# Mutations in a minibinder against sarcosine oxidase subunit gamma

The target was sarcosine oxidase subunit gamma from Acetobacteraceae.

Target sequence: MHENSVIRHAGITLRALPGMARFALRCAPADAPRASQALGLDLPLAALTASAGAGRAALWLGPDEWLILAEDGAAETLPPAMEDAFAATPFSLVEVSGRQLAYGLSGPGAEEVLAEGCPLDLSDAAFGPGTCTRTLFGKVEMVLWRPGPEPAWHIEVWRSFAPHLHAHLREALLDL

Starting binder: MERYELELVLFDEDGRFVKEYTIEADLDPADPSAFGTITIEDDDGELTLEGWPIIDNQFNFRNADNPESPVLLGKARRL

Here is the predicted structure of the unmutated complex.
Amino acid sequence: MHENSVIRHAGITLRALPGMARFALRCAPADAPRASQALGLDLPLAALTASAGAGRAALWLGPDEWLILAEDGAAETLPPAMEDAFAATPFSLVEVSGRQLAYGLSGPGAEEVLAEGCPLDLSDAAFGPGTCTRTLFGKVEMVLWRPGPEPAWHIEVWRSFAPHLHAHLREALLDL
Amino acid sequence: MERYELELVLFDEDGRFVKEYTIEADLDPADPSAFGTITIEDDDGELTLEGWPIIDNQFNFRNADNPESPVLLGKARRL
């Protein structure tokens, strides 16, 4: 279902996104430059922000927590690079690729679909380009990310709850 | 510090909804760092949270007792 799922309605597209390597990173914010070196991307330090480039992204989820999205090969290369960069400095990098899926929701008015289950203010003022956070869609946890200025949203969800989230998003979309 | 009514949602380690809480807490929306712990006690036991502000008097929380069992804010209302 999710790998080939594409739904279009009212100028809005709901789509399953391809697989990628995913990591939960924890470290002290003062040590973030070490992670940035290993990742090849500056770790964001401000709430609600993300950094992205060269097929990778780092999403700020808390004062000492990031979700790392990367190309498939990073599952093999990033853990040793992090070990080298942190040396004796404490950190945690846990691969979560098998735990999560992603959906894309795009098109003018996509935020109205999200508003059916997400409690946040999704206006450009509150959730502008580059904004990300852990939040809810109904009774399901998700990470919600707006990568850029176009009306496109990246949704990360636990694999076991992806069918429920997708059905809820689909229902909200078709009711527009 | 300001007083808030918070609606919180607890998920288990498999990401399933477990329960909701409605609590009151004093929070500082201007402090971007973790502001310590909040303990919720009810008939089912004790839940310890860490929290921080994100934007527009909204907050994120995490389950300090079990990071694999997330707690998320559904709604915050300033009292």

All structures and binding outcomes here were computed, not measured.

## Round 1: L73->A

Binder L73, in strand 6, grazed target P119 and L136. The L73->A variant gained predicted affinity and became the working design. Alanine only brushed L136, but binder I54, I55 and N60 gained contacts with target L120, F127 and the R134 backbone, respectively, while binder F11 lost several. The smaller side chain may have let neighbouring strands settle closer.

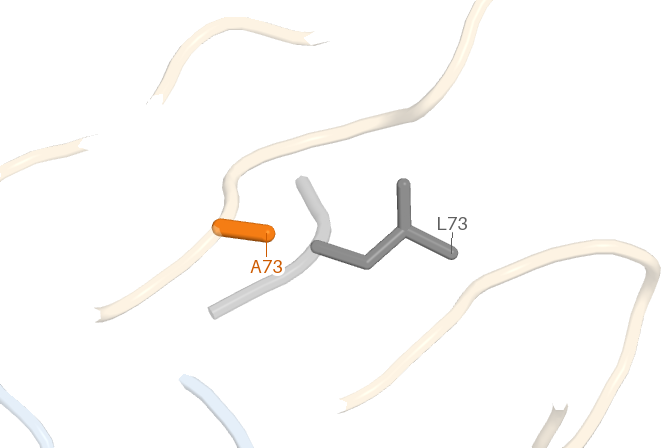
L73->A, with no target residue close enough to draw; close-ups show old side chains gray, new ones orange and target residues blue. Only one of the repeated predictions is pictured each time, with dashes for its possible hydrogen bonds; the discussion ignores those that don't recur across predictions.

## Round 2: F35->R

Binder loop residue F35 had no lasting target contact. With F35->R, predicted affinity worsened. Arginine lay against target P63 and formed a salt bridge with D64, so the new contacts did not explain the loss.

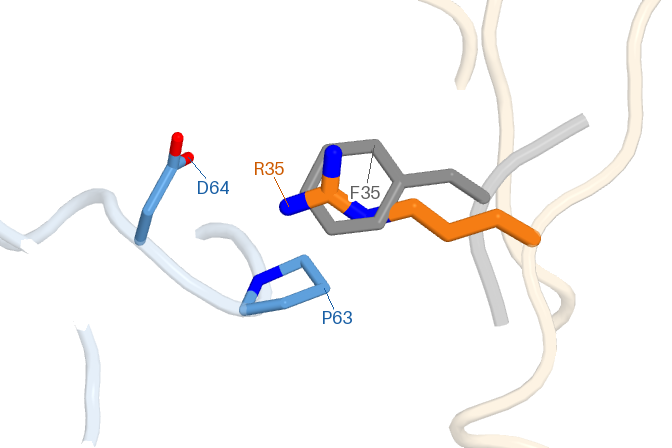
F35->R with target P63 and D64.

## Round 3: F35->S and R62->K

Binder F35 was free of steady contacts, while R62, in strand 5, formed a salt bridge with target D64 and rested against the like-charged R26. Following both mutations, the complex showed impaired predicted binding. Serine made no steady contact, and lysine kept the bridge but left R26. Binder I54 also lost target L120. Neither mutation could be blamed individually.

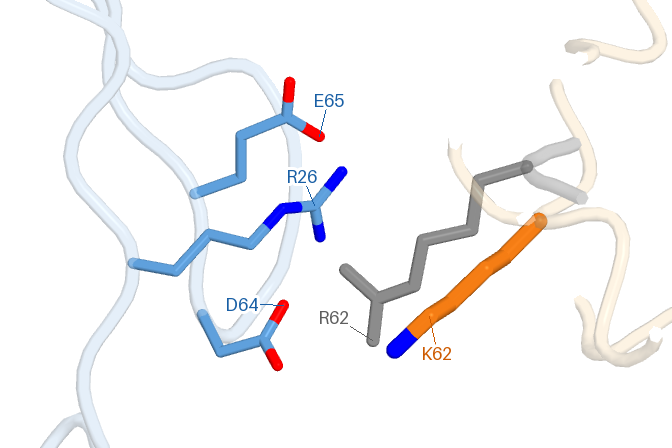
R62->K with target R26, D64 and E65.

## Round 4: R62->N

Binder R62 paired with target D64 and lay beside R26. For R62->N, the predicted outcome was a loss of affinity. The complex could not be modelled reliably. Asparagine is short and neutral, and probably could not replace the salt bridge.

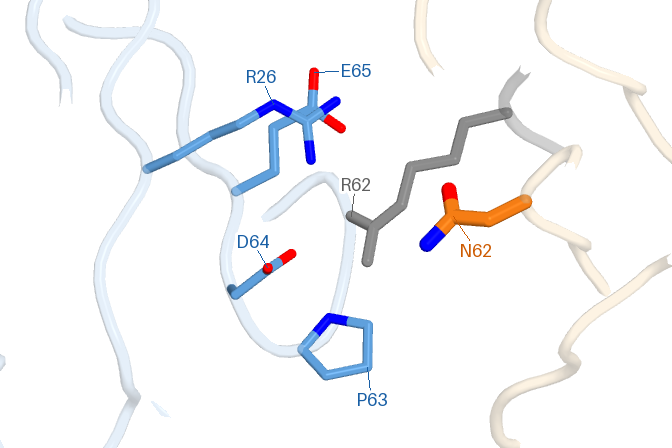
R62->N with target R26, P63, D64 and E65.

## Round 5: I54->W and E68->L

Binder I54, in strand 4, nestled against target L48 and L120, and loop residue E68 skimmed target W158. The double variant suffered a large predicted affinity loss. Its placement on the target was uncertain. Tryptophan may have crowded the leucines, or the lost glutamate may have mattered; the effects were not separated.

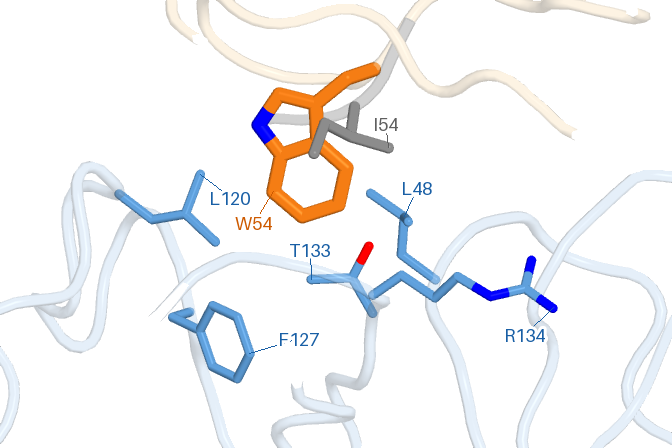
I54->W with target L48, L120, F127, T133 and R134.

## Round 6: P70->T

Binder P70, in strand 6, leaned on target W158. With P70->T, predicted affinity improved, and the mutation was carried forward. Threonine scarcely reached W158, but binder V71 met target E141 and binder W52 hydrogen-bonded to the target L61 backbone, although binder I55 and L72 lost contacts. Threonine suits strands better than proline and may have relaxed this segment.

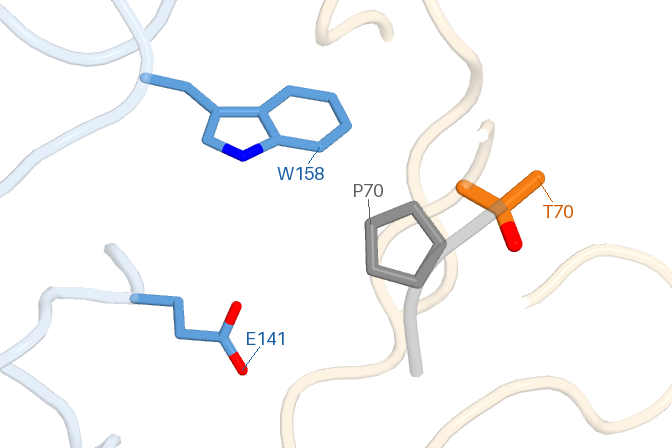
P70->T with target E141 and W158.

## Round 7: I54->T

Binder I54 made hydrophobic contact with target L48 and L120. Following I54->T, predicted binding was essentially unchanged, and isoleucine was retained. The binder shifted, and threonine hydrogen-bonded to target T133, perhaps offsetting the lost packing.

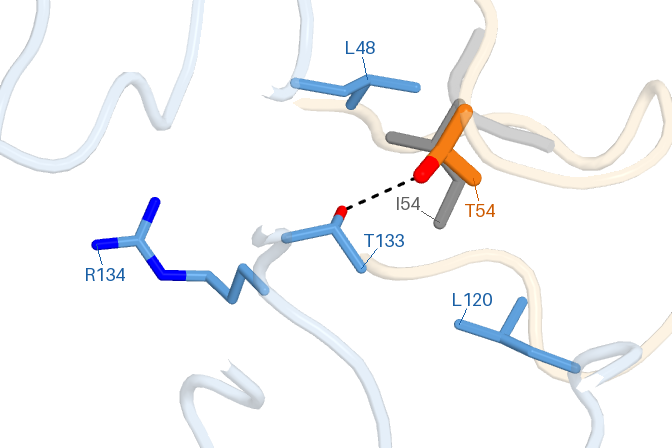
I54->T with target L48, L120, T133 and R134.

## Round 8: F11->M

Binder F11, in strand 1, rested against the target's helical F161. For F11->M, the prediction was a loss of affinity. Methionine made only glancing contact there, and binder W52 lost target L61. A flexible chain probably replaced the broad aromatic face poorly.

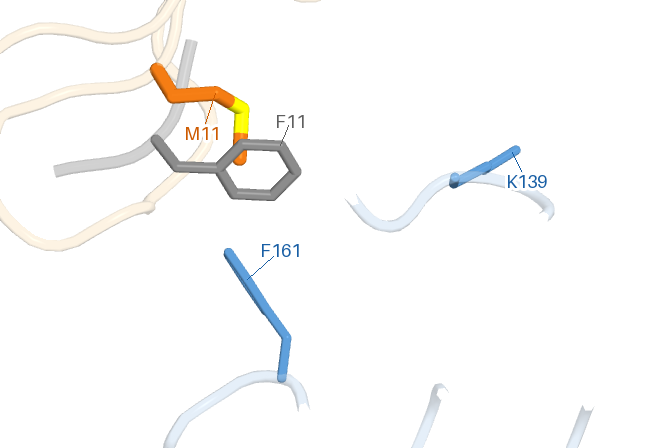
F11->M with target K139 and F161.

## Round 9: D56->N

Binder loop residue D56 lay against target D121, another acid. The D56->N variant lost predicted affinity. Asparagine hydrogen-bonded to the D121 backbone and touched target A126, but the binder moved, separating its F11 from target F161 and its W52 from target L61. That rearrangement may have outweighed any relief of charge repulsion.

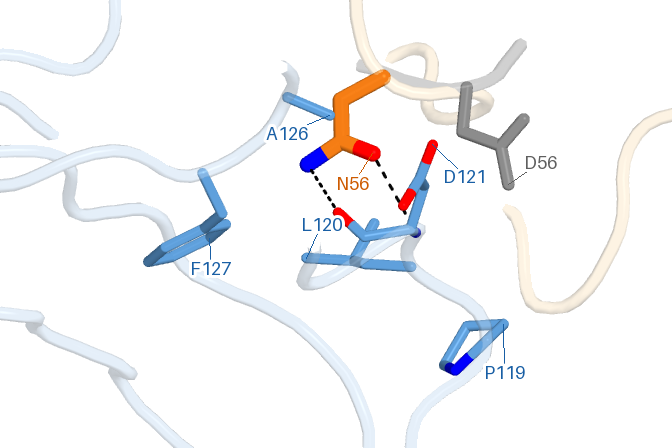
D56->N with target P119, L120, D121, A126 and F127.

## Round 10: P32->G

Binder loop residue P32 lightly touched target P63. With P32->G, predicted affinity was roughly maintained, and proline stayed. Glycine made no lasting contact, and the binder shifted, bringing its V9 and F11 onto target L136 while losing target F161 and L61. These changes may have balanced out.

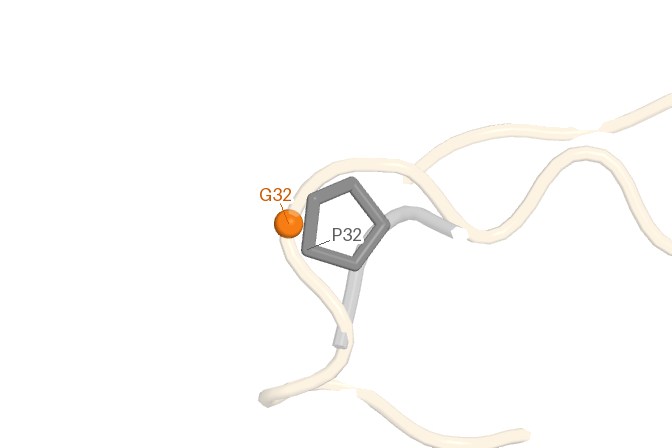
P32->G, with the old binder laid onto the new pose and no target residue close enough to draw.

## Round 11: R62->Y

Binder R62 now formed salt bridges with target D64 and E65, near R26. Following R62->Y, the complex showed severely impaired predicted binding. Tyrosine found no steady partner, and the binder moved. Together with the asparagine result, this suggested that the acidic target loop favored a positive charge.

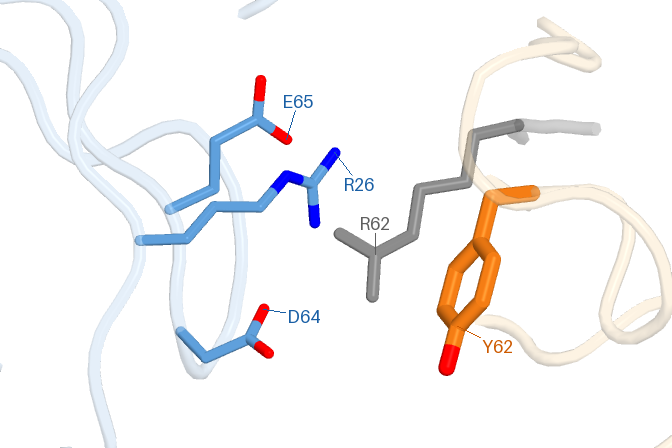
R62->Y with target R26, D64 and E65.

## Round 12: V71->I

Binder V71, in strand 6, sat against target E141, W158 and F161. For V71->I, the predicted outcome was reduced affinity. Isoleucine held none of these contacts steadily, suggesting that its extra carbon did not fit.

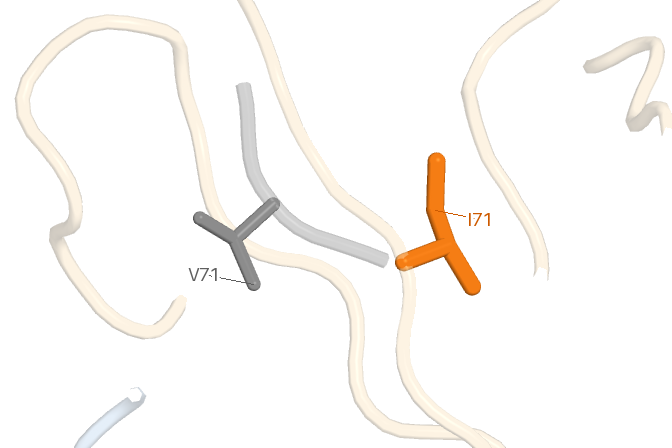
V71->I, with the old binder laid onto the new pose and no target residue close enough to draw.

## Round 13: V9->L

Binder V9, in strand 1, had no persistent target contact. The V9->L variant gained predicted affinity and became the working design. Leucine reached target L136 and K139, while binder F11 moved from target F161 to L136, K139 and V140, and binder W52 lost target L61. The longer side chain probably completed a hydrophobic cluster around L136 and the aliphatic stem of K139.

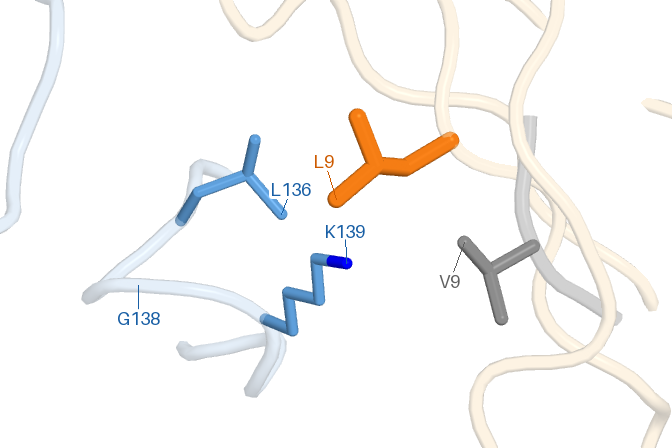
V9->L with target L136, G138 and K139.

## Round 14: R16->I

Binder loop residue R16 lay against target F161. With R16->I, predicted affinity worsened. Isoleucine still touched F161, so the contacts offered no clear explanation, although arginine can make a cation–π interaction that isoleucine cannot.

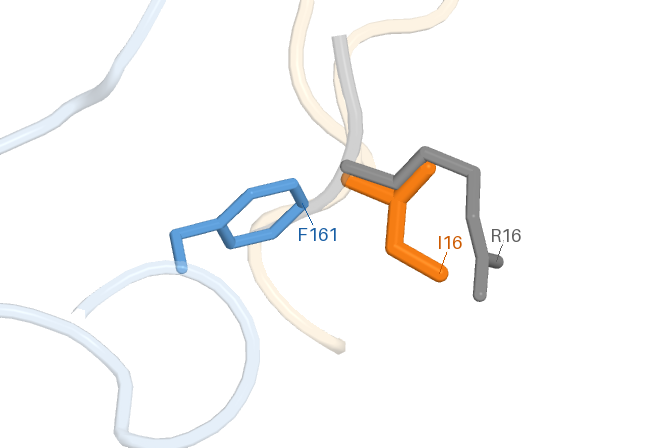
R16->I with target F161.

## Round 15: D56->N and G74->A

Binder D56 now lacked a steady contact, and G74, in strand 6, grazed target P119 and L136. Following both mutations, the complex showed improved predicted binding, and both were kept. Asparagine hydrogen-bonded to target D121, while alanine kept the same light contacts as glycine. D56->N alone had fared worse before V9->L was present, so the gain could have reflected the new background, the alanine, or their combination.

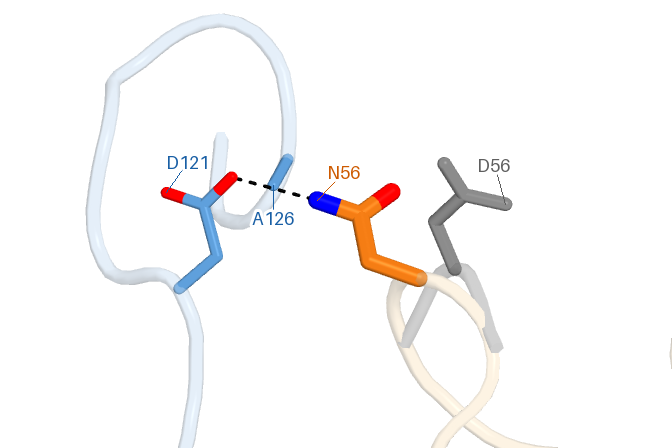
D56->N with target D121 and A126.

## The final design

The best design carried V9->L, D56->N, P70->T, L73->A and G74->A. Its interface was modelled with confidence, and its predicted binding was far better than the starting binder's.

Final binder: MERYELELLLFDEDGRFVKEYTIEADLDPADPSAFGTITIEDDDGELTLEGWPIINNQFNFRNADNPESTVLAAKARRL

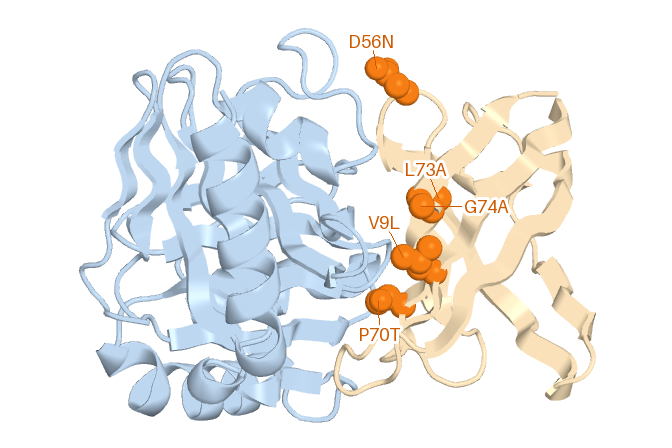
The final complex, with the target pale blue, the binder pale orange and side chains that differ from the start as orange spheres.

## What the predictions favored

The predictions favored hydrophobic cover around target L136, supplied by binder L9, aromatic F11 and L72. Neighbouring target K139 accepted both packing from binder L9, F11 and F17 and a salt bridge from E20. Binder W52 covered target W60, G62 and P63, while binder I54 met target L48, and binder I55 met target A126 and F127. Threonine was also tolerated at binder position 54.

Among polar positions, the predictions favored binder R62 opposite target D64, despite nearby target R26, which paired with binder E68. Hydrogen bonds joined binder N60 to target T133 and the R134 backbone, and binder T70 to target E141. Binder N56 bonded to target D121, though its value depended on context. Arginine was preferred to isoleucine at binder position 16, beside target F161.

Strand 6 did well with modest side chains: T70, V71 and A73. The predictions disfavored neutral replacements for binder R62, methionine at 11, isoleucine at 71, and W54 combined with L68. Arginine at 35 also fared worse, showing that an added salt bridge did not guarantee stronger predicted binding.